The target is an N-acetyltransferase from Acetobacter.

Target sequence: MSEIPSLETERLLLHAPCRKDFEEFTVMRADPIVARYTSRQPEDGNATWRRLLHYRGLWGIMGFGFWMVREKQTGQFAGTIGFNEAHRGVTPSMDGISEAGWVLASWCHGKGFATEGVKAACVWLDSETPYRRSVCIIAPQNKASVRVAEKNGFTLFTKTTFMKEEVLMFARQAAEP

Starting minibinder sequence: SEMNWLNIWPKEEIYRVLSETMQKFFEKGAPEKDQARARSILSRFKDSKDEAEMNRLAEELVKLIV

Backbone model:
Amino acid sequence: MSEIPSLETERLLLHAPCRKDFEEFTVMRADPIVARYTSRQPEDGNATWRRLLHYRGLWGIMGFGFWMVREKQTGQFAGTIGFNEAHRGVTPSMDGISEAGWVLASWCHGKGFATEGVKAACVWLDSETPYRRSVCIIAPQNKASVRVAEKNGFTLFTKTTFMKEEVLMFARQAAEP
Amino acid sequence: SEMNWLNIWPKEEIYRVLSETMQKFFEKGAPEKDQARARSILSRFKDSKDEAEMNRLAEELVKLIV
């Protein structure tokens, strides 16, 4: 298994999920402000531990996964960005299509960090993997994430239903050579 | 076109999703003029054999009903 790549942007470091990230990741996932953007209740530590293992495990199974995100200047934990293979049971099917996701800590909001990090992640996916397509699902009220998706070349395709809520489905493909 | 939807999903899947989305648009009380336009776009998408045309029609329909 190849090492999980690290990505560097102007302001961010995206690095492999490690045991050492657990406490900071738990703090972010328990933050009610962050939970509001994910349409979920704040997480407890057990749920976040399983998420950390899932995020790391994706790399071994898929050759892509999630990164932990830190501000380069300070080392401060900024959140998570990456790709999943989701089996959500939504329409249209996402099976076999990588799903992009990003959750930033509340102190990061309004700084353009999600846009910056997602761009680097997508460039990596396009150049280093065979996965030419990706999707994301975003609650309509999450305008900040909608803007991040649009700025990264995701195009709105449809509204669908996930867990009895309307969500927007966006899709992206790598530029043709 | 900016997006090649047929590169992501088969035509039949795109058609089914757009049909379902269009029906919800109608159920929410869309103006009759918009309903007629949506039906026309979807019919042309279904009948088209031209990938570029299909992508343009899908994008036009999404803009109207989503």

Every structure and effect described here is a computed prediction, and none has been measured in the laboratory.

## Candidate 1: M3P and W5F

Substituting M3P and W5F into the starting binder, the initial baseline, leaves predicted binding about the same. Originally, the binder's loop residue M3 lies against target R172 and Q173, and W5 against target T155, F157 and A171. The candidate cannot be placed reliably on the target, so its contacts offer no explanation. Neither substitution is kept.

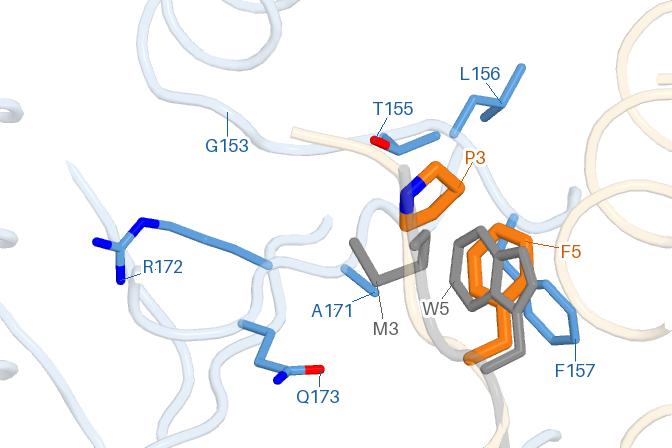
M3P and W5F near target T155, F157, A171, R172 and Q173, with old side chains gray, new ones orange and target residues blue. Throughout, dashed lines are the polar contacts of just the one model drawn; the text follows the consensus of the predictions, so the two can differ.

## Candidate 2: I8F and T21N

Together, I8F and T21N are predicted to stabilize the complex greatly. In the binder's loop, I8 meets only target R133, whereas F8 gives up a backbone hydrogen bond there but also reaches I97, A171, R172 and Q173. In helix 1, N21 preserves threonine's hydrogen bond to target T158 and adds one to the K159 backbone. Broader aromatic packing, the added bond or both could be responsible. This candidate becomes the baseline.

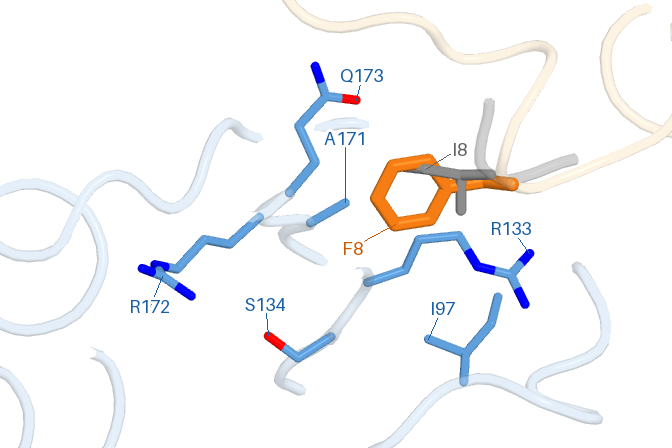
I8F among target I97, R133, A171, R172 and Q173.

## Candidate 3: M3P and N21Q

With M3P and N21Q, predicted stability is essentially unchanged. Binder M3 spans target T155, A171, R172 and Q173, while the compact proline reaches only T155. The longer Q21 still bonds to the target's K159 backbone, but no longer to T158. These losses appear tolerable in combination, and the baseline stands.

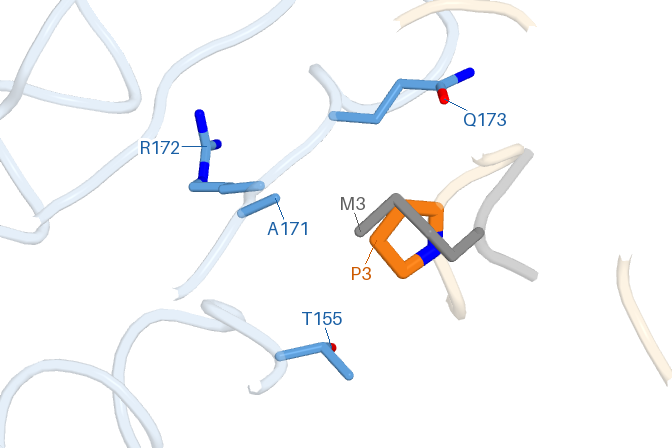
M3P beside target T155, A171, R172 and Q173.

## Candidate 4: M3P and E59H

The candidate carrying M3P and E59H is predicted to bind better. Proline again retains only target T155, which H59 in helix 3 now grazes, whereas E59 has no steady partner. Elsewhere, binder W5 gains contact with target L156, and binder N7 a hydrogen bond to target Q173. The benefit may thus be indirect, and cannot be assigned to either substitution alone. Both enter the baseline.

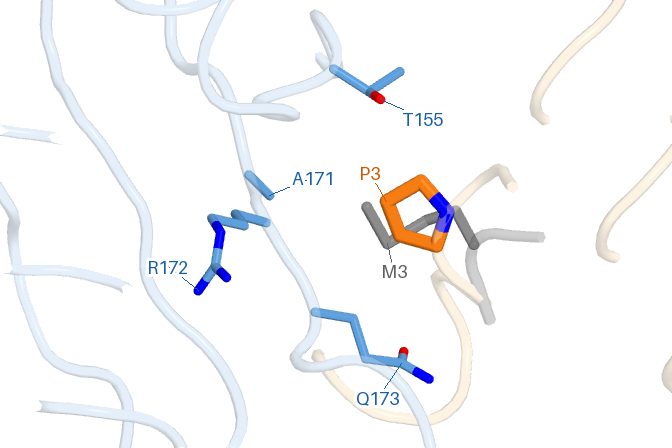
M3P with target T155, A171, R172 and Q173.

## Candidate 5: E13L and K24L

E13L and K24L, both in helix 1, are predicted to destabilize the complex severely. Binder E13 rests against target P92 and hydrogen-bonds to the S93 backbone; leucine keeps the packing, but its side chain cannot accept a hydrogen bond. K24L removes a marginal contact with target T161, and binder F8 parts from target R172. The missing bond is a plausible cause, though not an isolated one. The pair is dropped.

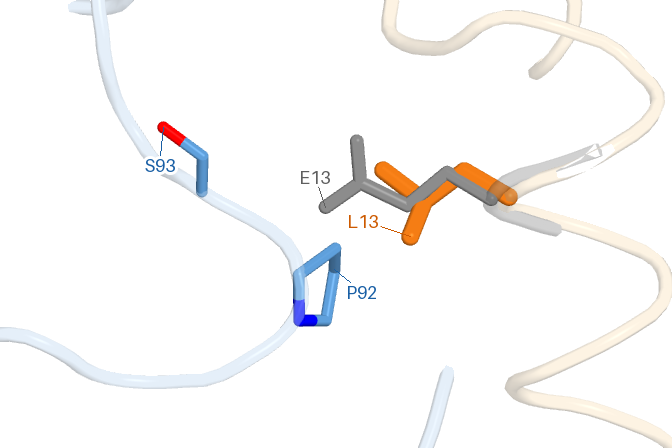
E13L beside target P92 and S93.

## Candidate 6: N7Q and V62M

Combining N7Q with V62M gives a candidate predicted to bind worse. Binder Q7 reproduces asparagine's hydrogen bonds to target R133 and Q173, and M62 in helix 3 touches target T158 as well as F157. However, binder W5 loses target L156, and binder K28 its salt bridge to target E166. The longer side chains may disturb the surrounding fit, and neither is retained.

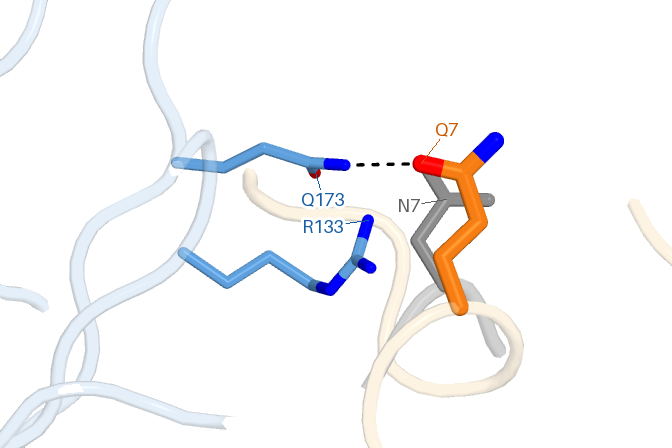
N7Q beside target R133 and Q173.

## Candidate 7: N4W and E13D

With N4W and E13D, the design is predicted to bind far worse. The loop's backbone hydrogen bond from position 4 to target Q173 survives, but D13 holds neither target P92 nor S93. Binder W5 and F8 also lose target L156 and R172, respectively. Aspartate keeps the charge but is shorter, so this result and E13L suggest a need for both reach and polarity, although each has an accompanying substitution. The baseline is unchanged.

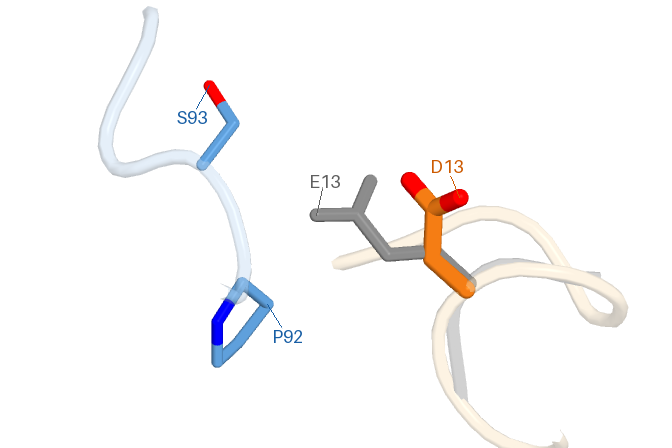
E13D near target P92 and S93.

## Candidate 8: I14W

On its own, I14W is predicted to destabilize the complex markedly. Either residue at this helix 1 position contacts target F157, but the neighbors rearrange. Binder F8 gains target F157 and loses R172, W9 gains packing against target S93, W5 leaves target A171, and E13 loses its bond to target S93. The bulky indole probably crowds a site that isoleucine already fills, and I14 stays.

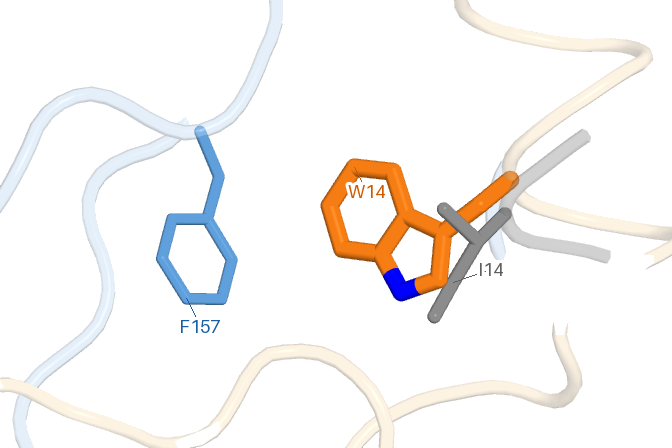
I14W against target F157.

## Candidate 9: H59Q

The H59Q candidate is predicted to bind worse. Glutamine lacks histidine's glancing contact with target T155, while binder W5 separates from target L156 and F8 from target R172. Since the L156 contact is also absent with E59, histidine may help to seat the binder's loop despite touching little of the target itself. H59 remains.

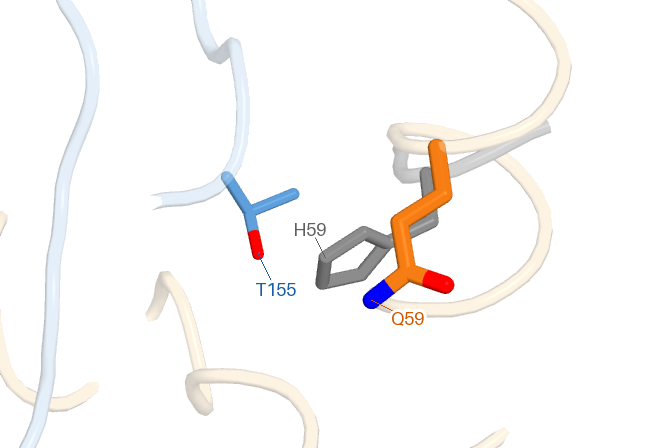
H59Q near target T155.

## Candidate 10: N4L

In the loop, N4L is predicted to destabilize the complex. The backbone hydrogen bond to target Q173 persists, so local contacts do not explain the result. Farther away, binder F8 loses target R172 and binder K28 its salt bridge to target E166, perhaps reflecting a small shift of the binder. The baseline keeps N4.

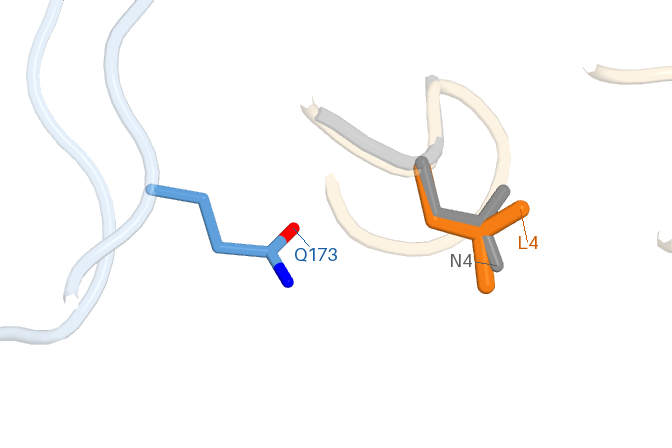
N4L beside target Q173.

## Candidate 11: W5M and W9V

A large destabilization is predicted for W5M with W9V. In the baseline, W5 covers target T155, L156, F157 and A171, while W9 nestles among target P92, I97, V135, F157 and M169 and bonds to the S93 backbone. The candidate docks differently, with M5 at target Y37 and A139, and V9 at target R36. Removing both rings probably deprives this largely hydrophobic site of its anchor, and the pair is discarded.

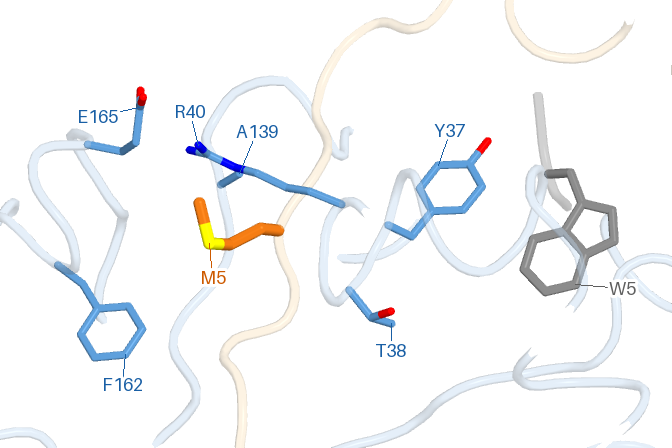
W5M near target Y37 and A139, with the old binder superimposed on the new pose.

## Candidate 12: N7W and F8Y

Pairing N7W with F8Y yields far worse predicted binding. Binder W7 keeps the backbone bond to target R133 and leans on R132, R133 and Q173, but forfeits asparagine's bond to Q173. Binder Y8 exchanges packing against target R172 and Q173 for hydrogen bonds to their backbone. Those bonds may not repay the cost of stripping water from the hydroxyl, though W7 could equally be responsible. Neither is adopted.

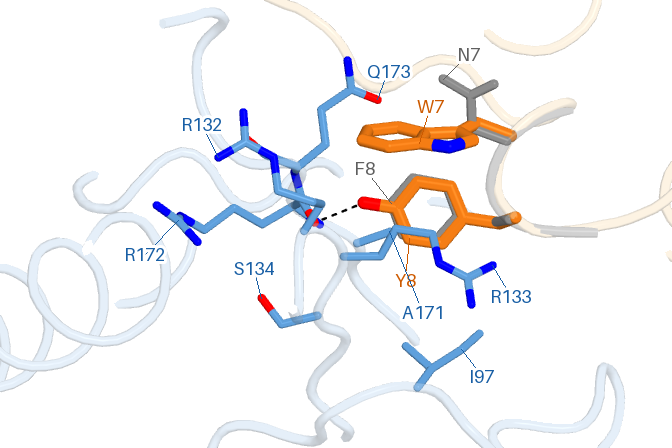
N7W and F8Y among target I97, R132, R133, R172 and Q173.

## Candidate 13: W5F

Made alone, W5F is predicted to stabilize the complex. The smaller ring keeps target F157 and A171 and releases T155 and L156, while binder P3 gains target A171 and F8 gains target V135. Phenylalanine may let the loop settle more closely. Candidate 1 shows no such benefit, so the effect may depend on the F8, N21 or H59 now present. F5 joins the baseline.

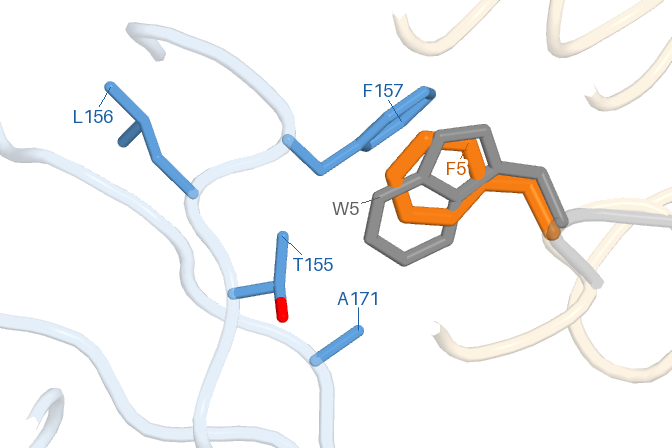
W5F beside target T155, L156, F157 and A171.

## Candidate 14: N7D

N7D makes no appreciable difference to predicted binding. Aspartate is close to asparagine in size and preserves both the backbone bond to target R133 and the bond to Q173, suggesting that shape matters more than charge here. The baseline retains N7.

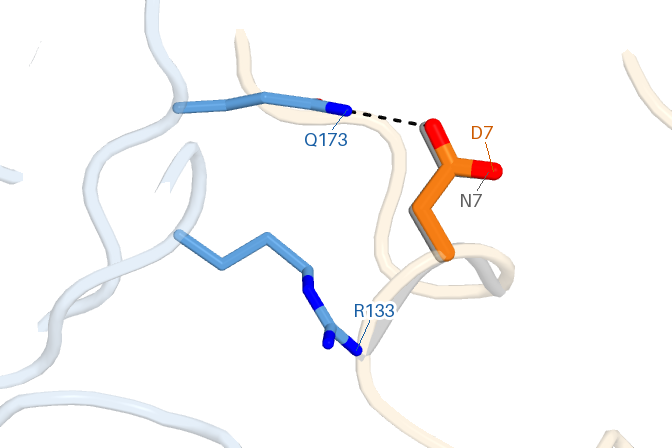
N7D beside target R133 and Q173.

## Candidate 15: F5L and F8Q

F5L and F8Q together are predicted to destabilize the complex greatly. Binder L5 holds target F157 but loses A171. Binder Q8 lies along target R133 and bonds to the R172 backbone, abandoning the nonpolar I97, V135 and A171. New contacts from binder P3 to target R172 and Q173, and from W9 to target A171, apparently cannot replace the aromatic packing. Neither substitution is carried forward.

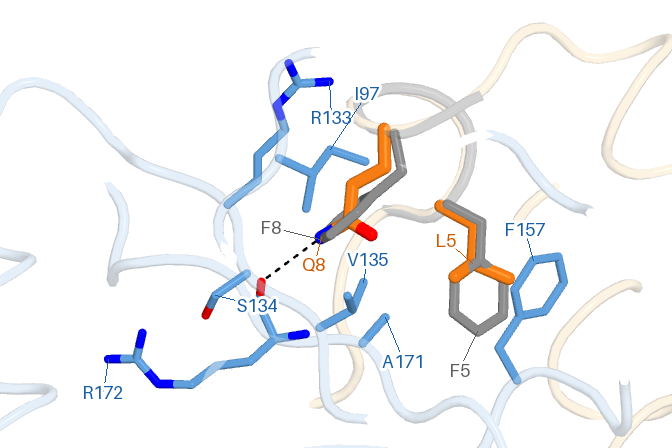
F5L and F8Q among target I97, R133, V135, F157, A171 and R172.

## What the target asks of a binder

The best design overall is candidate 13, which carries M3P, W5F, I8F, T21N and E59H and is predicted to bind far better than the start.

Its sequence: SEPNFLNFWPKEEIYRVLSENMQKFFEKGAPEKDQARARSILSRFKDSKDEAEMNRLAHELVKLIV

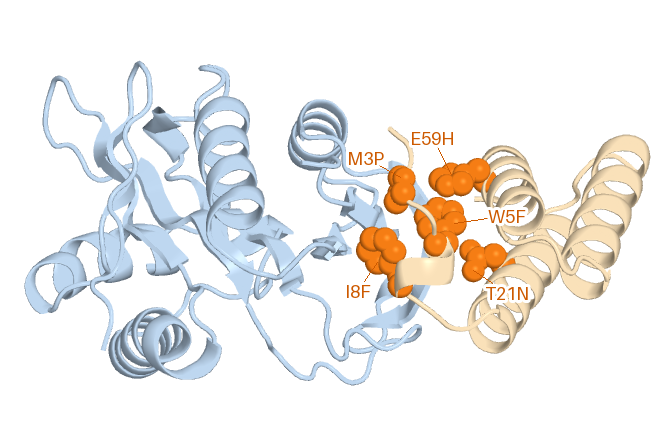
The whole final complex, with the target pale blue, the binder pale orange and side chains that differ from the start as orange spheres.

The predictions favor an aromatic binder loop laid across the target's strands: F5 against target F157 and A171, F8 against I97, R133, V135 and A171, and W9 reaching from F157 and M169 to the target's P92 loop. Aliphatic binder residues I14, V17, V62 and V66 complete the cover of target L156 to T158.

Around this core, the favored polar residues are glutamate at binder position 13, long enough to reach the target's S93 backbone, an amide at 21 facing the K159 backbone, and asparagine or aspartate at 7 beside target Q173. Asparagine at 4 and histidine at 59 are also preferred, perhaps for indirect reasons.

Single substitutions argue against tryptophan at 14, leucine at 4 and glutamine at 59. Less certainly, since the evidence comes from pairs, the predictions disfavor removing the loop's aromatic rings, adding polarity at 8, enlarging 7 or 62, and making 13 shorter or nonpolar.